# Nanobody substitutions against a Streptomyces inorganic diphosphatase

The target is inorganic diphosphatase from Streptomyces, possibly a single domain of it: MPRIKVEVESTIGSSIGRHGGPESTEHDAPSRAGGWPVGEGCAQDTLGEDGRSVRTMVLMQDPARPGDEVSAWPVAVLHLSDGRLDLDEVVCVAEAEPFVDLVDLADLGRWHAEPAAWAAALGRLSPGSTCQVMGCGSRKEADRLVADAQHTYLQLTGCMD

The starting nanobody (VHH), numbered sequentially along the chain: EVQLVESGGGLVQPGGSLRLSCAASGFISSILAMAWYRQAPGKGRELVAGISSGIFIYYADSVKGRFTISRDNAKNTLYLQMNSLRPEDTAVYYCAAAEGGRLRLKGMDHWGQGTLVTVSS

Computed backbone of the complex, before any changes:
Amino acid sequence: MPRIKVEVESTIGSSIGRHGGPESTEHDAPSRAGGWPVGEGCAQDTLGEDGRSVRTMVLMQDPARPGDEVSAWPVAVLHLSDGRLDLDEVVCVAEAEPFVDLVDLADLGRWHAEPAAWAAALGRLSPGSTCQVMGCGSRKEADRLVADAQHTYLQLTGCMD
Amino acid sequence: EVQLVESGGGLVQPGGSLRLSCAASGFISSILAMAWYRQAPGKGRELVAGISSGIFIYYADSVKGRFTISRDNAKNTLYLQMNSLRPEDTAVYYCAAAEGGRLRLKGMDHWGQGTLVTVSS
């Protein structure tokens, strides 16, 4: 599974994560703030169509400090719009044992974390934003977006075949 | 090739209801988003409601609480239940589909022929 490096700019707590251990039968026990930390930043060595690195959010085992590099893999993409521009946020999970079974958008449902929960976490990172969620995509779409941006980045360095 | 066929349009009085259907056929395995757009006379085409990646649902503010989008995956059919119709809902309604999950006009790859909805006294 291809890894990317995410440079984290900020971290928040979230409601995203598994709830109720193997012995638990309480389906409404998880709190909204009892999940894993989420970082927001960018994917290293990428250049998007807007001339910036690809925006990412990453589910992490431990909070990251601003500037920390996290090894992660894409699992989904949030499609955003501010009314003028299409803005994409690639959803990633850190390379960590708790996350080994999170490989695509469908797996996020098992984690009590649907596209709406991820969009809500992003909204908490950027309160007052006029951006609106206009859809979500699978890992295949996220991988394509990152790969295209990596290709564009490599064209700037002259490392093309 | 993906084909989209709309039906269910017609003439209805204000306050009435209509249900639009959009049957999808052909090579549909790559379709991640489906939506209803409408175009009133002299206006641009606008997004009314959409479903992205089977789970994200969008409604335009002008139709929230009155319209309901749904999809029958077994029949590959998209529906739009339109209640409490108003004269400003008069438009040609188009079914659209995209191979990506983005619900925007530019990103739609396939379009139906449209079905006319007229809301008039």
């Amino acid at each position: 599974m291809p890894r990317i490096k995410v440079e984290v700019e900020s971290t928040i707590g979230s409601s995203i994560g598994r709830h109720g251990g193997p012995e638990s039968t309480e389906h409404d026990a998880p709190s909204r703030a009892g999940g894993w930390p989420v970082g927001e930043g960018c994917a290293q060595d990428t250049l998007g169509e807007d001339g910036r690195s690809v925006r990412t959010m990453v589910l992490m085992q431990d909070p990251a400090r601003p500037g920390d590099e996290v090894s992660a893999w894409p699992v989904a993409v949030l499609h955003l719009s501010d009314g003028r521009l299409d803005l994409d946020e690639v959803v990633c999970v850190a390379e960590a044992e708790p996350f080994v079974d999170l490989v695509d958008l469908a797996d996020l449902g098992r984690w009590h974390a649907e596209p709406a929960a991820w969009a809500a976490a992003l909204g908490r990172l950027s309160p007052g934003s006029t951006c609106q969620v206009m859809g979500c995509g699978s890992r295949k779409e996220a991988d394509r977006l990152v790969a295209d941006a990596q290709h564009t980045y490599l064209q700037l360095t002259g490392c093309m075949d | 090739e993906v084909q989209l066929v709309e039906s269910g349009g017609g003439l209805v009085q204000p306050g009435g209801s209509l249900r639009l259907s959009c049957a999808a056929s052909g090579f549909i395995s790559s379709i991640l988003a489906m939506a209803w757009y409408r175009q009133a006379p002299g206006k641009g085409r606008e997004l009314v409601a959409g479903i992205s990646s089977g789970i994200f649902i969008y409604y335009a503010d002008s139709v929230k609480g009155r319209f309901t989008i749904s999809r029958d995956n077994a029949k590959n059919t998209l529906y739009l239940q339109m209640n409490s119709l108003r004269p400003e809902d008069t438009a040609v309604y188009y079914c659209a589909a995209a191979e990506g999950g983005r619900l925007r006009l530019k990103g739609m790859d396939h379009w139906g022929q449209g079905t006319l909805v007229t809301v008039s006294s």

All structures and substitution effects here come from computation, and none has been measured experimentally.

## S52Y

S52Y, in CDR2, ranks worse than the starting design, which remains the template. The serine lies against target G135 and hydrogen-bonds to the backbone of target C136. With tyrosine there is no reliable pose, suggesting that a ring does not fit so close to this strand.

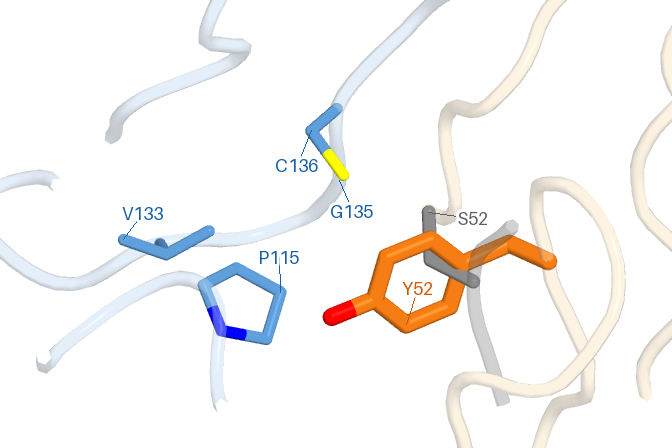
S52Y, with the old side chain gray, the new one orange, and target P115, V133, G135 and C136 blue. The close-ups each come from a single predicted structure, whose polar contacts are dashed; the text goes by what most predictions agree on, which may be fewer bonds.

## S29F

The calculation strongly disfavors S29F, in CDR1. The serine makes no lasting contact with the target, and the phenylalanine design cannot be placed with confidence. The contacts do not explain the loss.

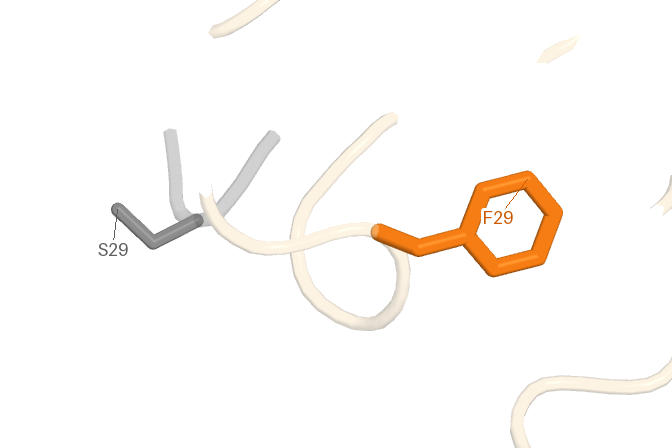
S29F laid onto the template's pose, with no target residue near enough to draw.

## L103K

L103K, in CDR3, underperforms in silico. The leucine pairs backbone to backbone with target M134 and also packs against it, whereas the lysine design has no dependable pose. Lysine could offer the same backbone bond, so the likelier problem is a charge replacing a nonpolar side chain.

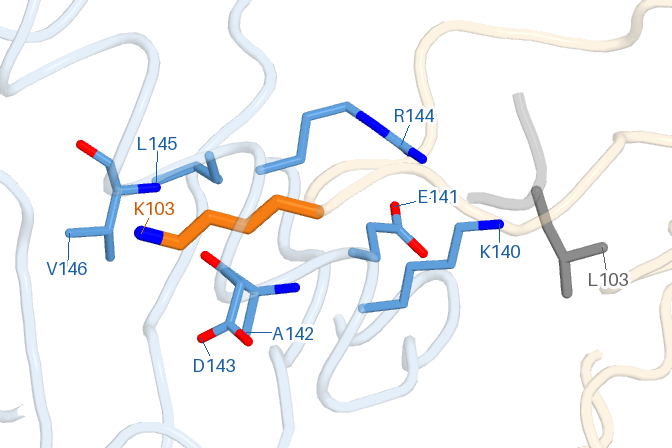
L103K laid onto the template's pose, with target residues K140 through V146.

## F56K

F56K, in CDR2, is predicted to destabilize the complex severely. The phenylalanine covers V133, M134 and G135 on the target strand, and with lysine the binding geometry becomes uncertain. A flexible, charged chain is probably a poor replacement for a flat ring on this largely nonpolar surface.

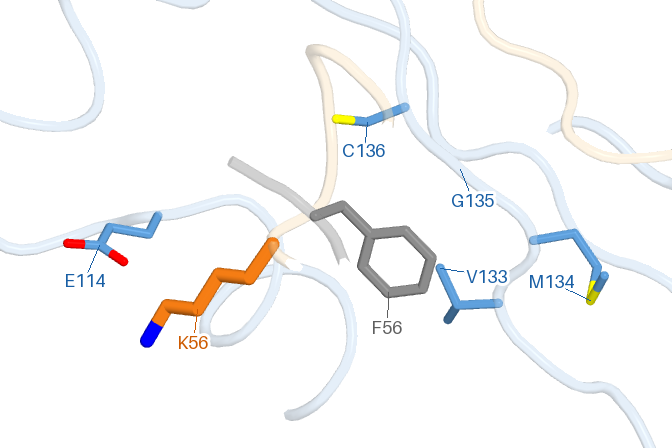
F56K laid onto the template's pose, near target E114 and V133 through C136.

## I55L

I55L, in CDR2, ranks about level with the template and is not kept. Isoleucine touches target P115, while leucine also reaches target L105 and L108. The wider contact brings no clear benefit, so either branched hydrophobic residue seems adequate.

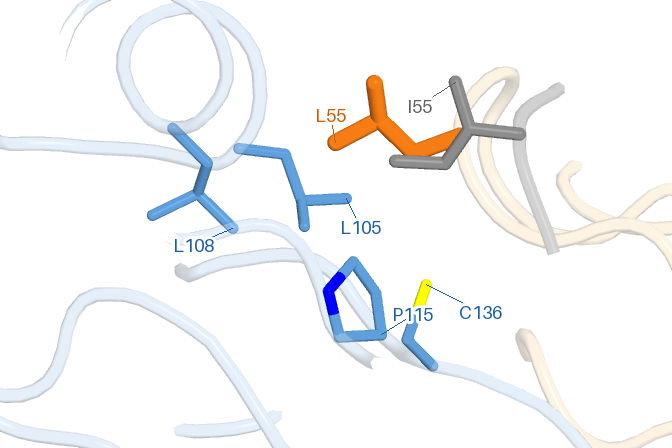
I55L with target L105, L108, P115 and C136.

## G101D

The design with G101D, in CDR3, ranks far worse. The glycine backbone hydrogen-bonds to target E141, and the aspartate design finds no convincing pose. A carboxylate here may both crowd the loop and repel that glutamate.

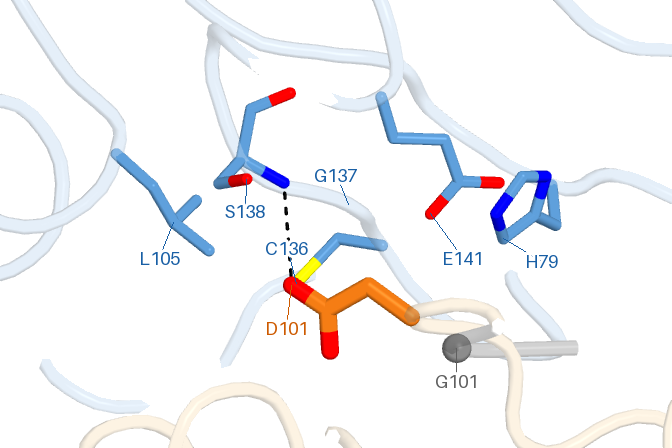
G101D near target H79, C136, G137 and E141.

## S53W

S53W, in CDR2, underperforms by a wide margin in silico. The serine rests on target C136 and hydrogen-bonds to its backbone. Tryptophan leaves the nanobody's placement unresolved, plausibly because a bulky indole cannot reproduce this close polar contact.

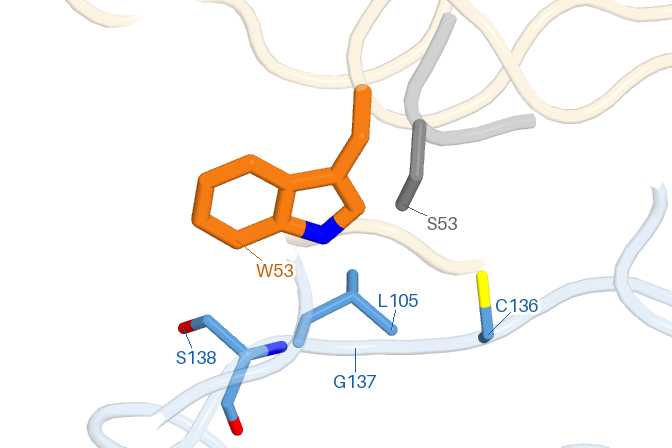
S53W beside target L105, C136, G137 and S138.

## F56Y

F56Y is favored by the calculation and becomes the template. The ring stays on target V133 and G135, exchanges contact with target M134 for P115, and gains a hydrogen bond to the V133 backbone. The added hydroxyl likely anchors the ring while preserving its packing.

In CDR3, binder L103 now touches target G135, and binder R104 meets target H79 and hydrogen-bonds to the backbone of target L80. Binder R102 loses its contact with target D86.

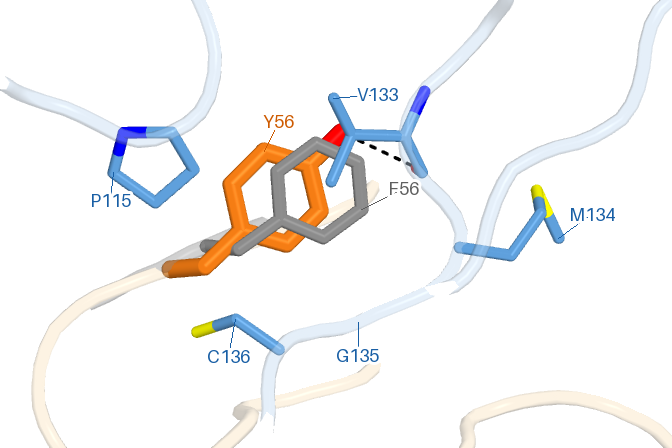
F56Y with target P115 and V133 through C136.

## Y58S

Against the F56Y template, Y58S ranks far worse. This CDR2 tyrosine lies on target Q132 and M134, and the serine design yields no trustworthy pose. Serine keeps a hydroxyl, so the ring's reach and surface are probably what is missed.

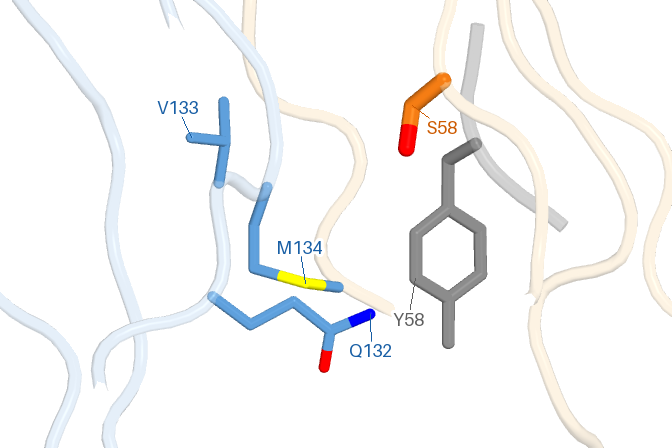
Y58S beside target Q132, V133 and M134.

## Y56I

Y56I is predicted to destabilize the complex. Isoleucine still touches target P115 and V133 but loses target G135 and the hydrogen bond to the V133 backbone. Binder S53, I55 and L103 also lose packing against target C136, L105 and G135, respectively. Hydrophobicity alone apparently does only part of the tyrosine's job.

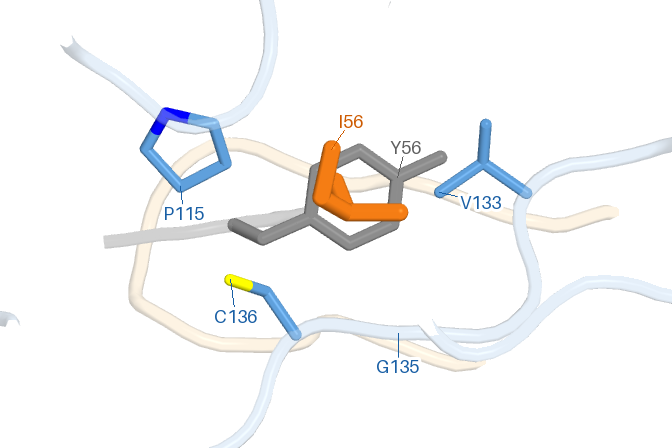
Y56I with target P115, V133, G135 and C136.

## G100T

G100T, in CDR3, outperforms the template in silico and is carried forward with F56Y. Glycine only grazes target E141, and threonine only brushes target E141 and R144. Meanwhile, binder R104 loses its packing with target H79 and its hydrogen bonds to the backbones of target L80 and L87. These contacts do not account for the gain, though threonine may make the loop less flexible.

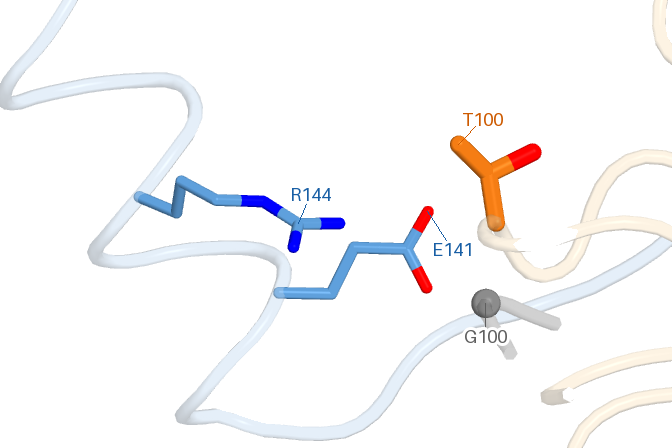
G100T near target E141 and R144.

## R104W

On the F56Y+G100T template, R104W is heavily disfavored by the calculation. This CDR3 arginine hydrogen-bonds to target S81, lies against target D86 and M134, and forms a salt bridge with D86. The tryptophan design has no well-defined pose, consistent with this acidic patch preferring a long, positively charged hydrogen-bond donor.

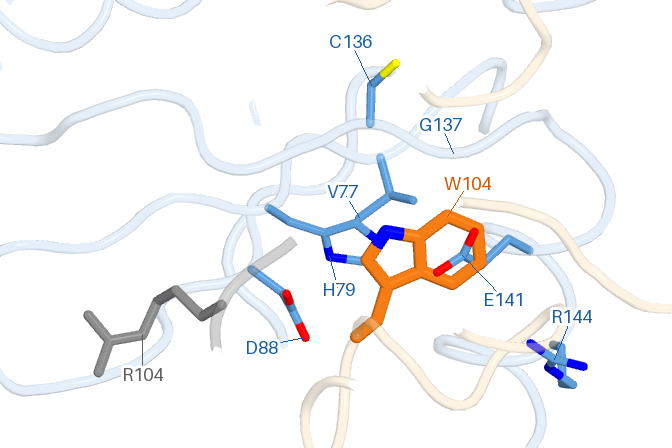
R104W laid onto the template's pose, near target V77, H79, D88 and E141.

## G101I

G101I ranks worse than the template. Isoleucine contacts target V77, H79, C136, G137 and E141, but the glycine's backbone hydrogen bond to E141 is gone. Binder Y56 gains packing against target C136 as binder S53 loses it. Together with G101D, this suggests that a side chain here disturbs the loop's fit, even when it adds contacts.

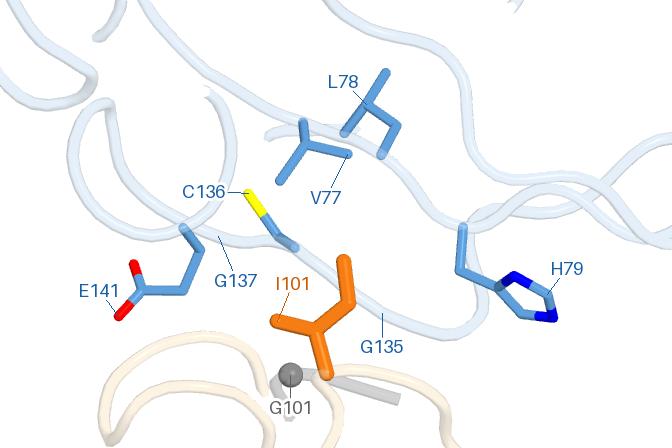
G101I among target V77, H79, C136, G137 and E141.

## Y56G

A large predicted destabilization follows Y56G. Glycine removes the side chain that covers target P115, V133 and G135 and bonds to the V133 backbone, and no credible pose remains. As with lysine and isoleucine, the result points to a preference for an aromatic ring.

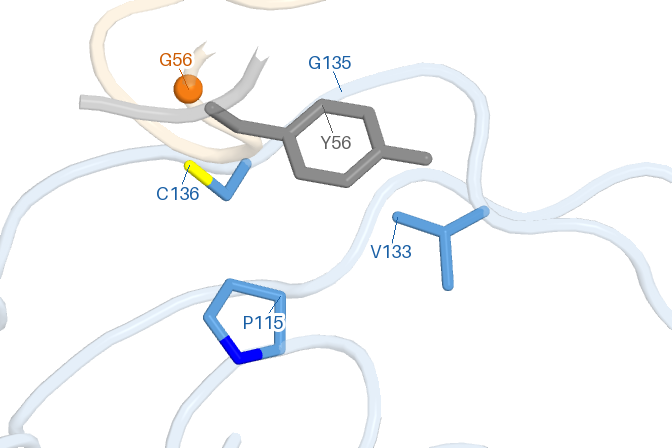
Y56G laid onto the template's pose, with target P115, V133, G135 and C136.

## R102N

R102N, in CDR3, is predicted to stabilize the complex and joins the template. Asparagine keeps the contact with target H79 but gives up the arginine's salt bridge to target D88. Binder T100 now settles against target E141, while binder R104 gains packing and a hydrogen bond with target H79 and loses its salt bridge to target D86. The smaller, neutral residue may let its neighbors fit well enough to outweigh the lost charge pairs.

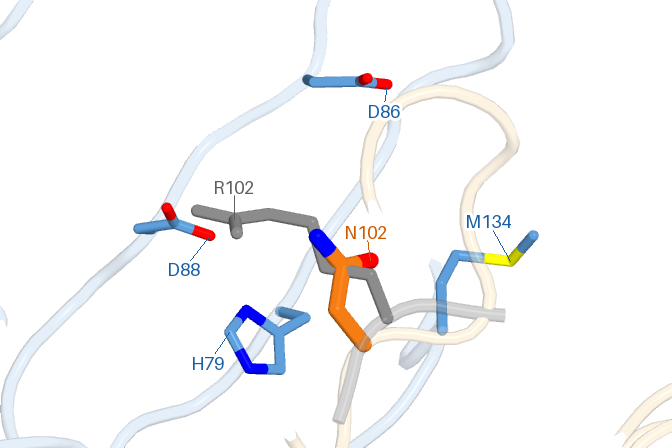
R102N with target H79, D86, D88 and M134.

## S53L

S53L underperforms the F56Y+G100T+R102N template in silico and is dropped. Leucine touches target L105, C136 and G137, and binder G101 gains a backbone-to-backbone hydrogen bond with target C136. However, the serine's own bond to that backbone disappears. As with S53W, a small hydroxyl seems to suit this spot better than hydrophobic bulk.

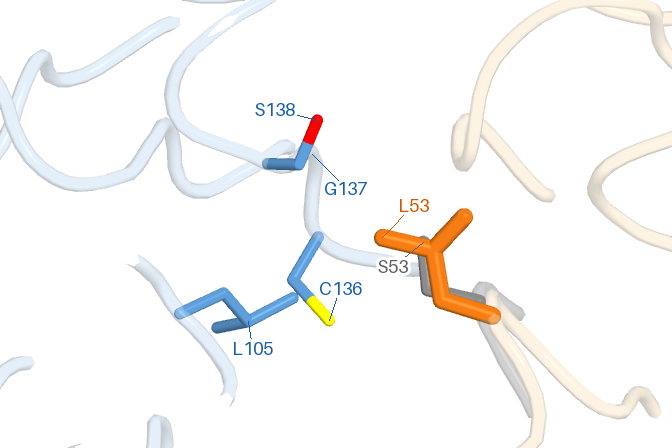
S53L beside target L105, C136, G137 and S138.

## F56Y+G100T+R102N

The best design carries F56Y+G100T+R102N, ranks far better than the start, and has a confidently predicted interface.

Its sequence: EVQLVESGGGLVQPGGSLRLSCAASGFISSILAMAWYRQAPGKGRELVAGISSGIYIYYADSVKGRFTISRDNAKNTLYLQMNSLRPEDTAVYYCAAAETGNLRLKGMDHWGQGTLVTVSS

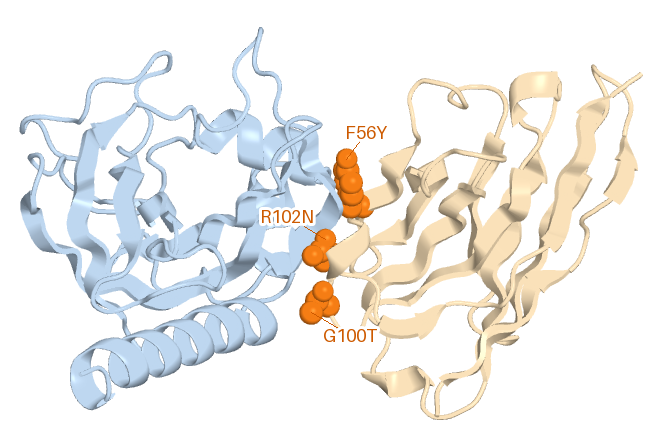
The whole final complex, with the target pale blue, the binder pale orange, and the side chains of F56Y+G100T+R102N as orange spheres.

The predictions favor a binder that holds the target strand around V133 to C136 with both CDR2 and CDR3. In CDR2, this means small serines at 52 and 53 bonding to the target backbone, isoleucine or leucine at 55, and tyrosines at 56 and 58. Position 56 does best with both a ring and a hydroxyl.

In CDR3, they favor threonine at 100 and glycine at 101 beside target E141, asparagine over arginine at 102 against target H79, and nonpolar leucine at 103 on target M134. Arginine suits 104, where in the final model it hydrogen-bonds to target H79 and the backbones of target L80 and L87, and forms a salt bridge with target D88.

They disfavor bulk at binder positions 52 and 53, side chains at 101, lysine at 56 or 103, and loss of the rings at 56 and 58, as well as tryptophan at 104 and phenylalanine at 29. Extra packing is a poor trade in these models when it costs a hydrogen bond at 53 or 101.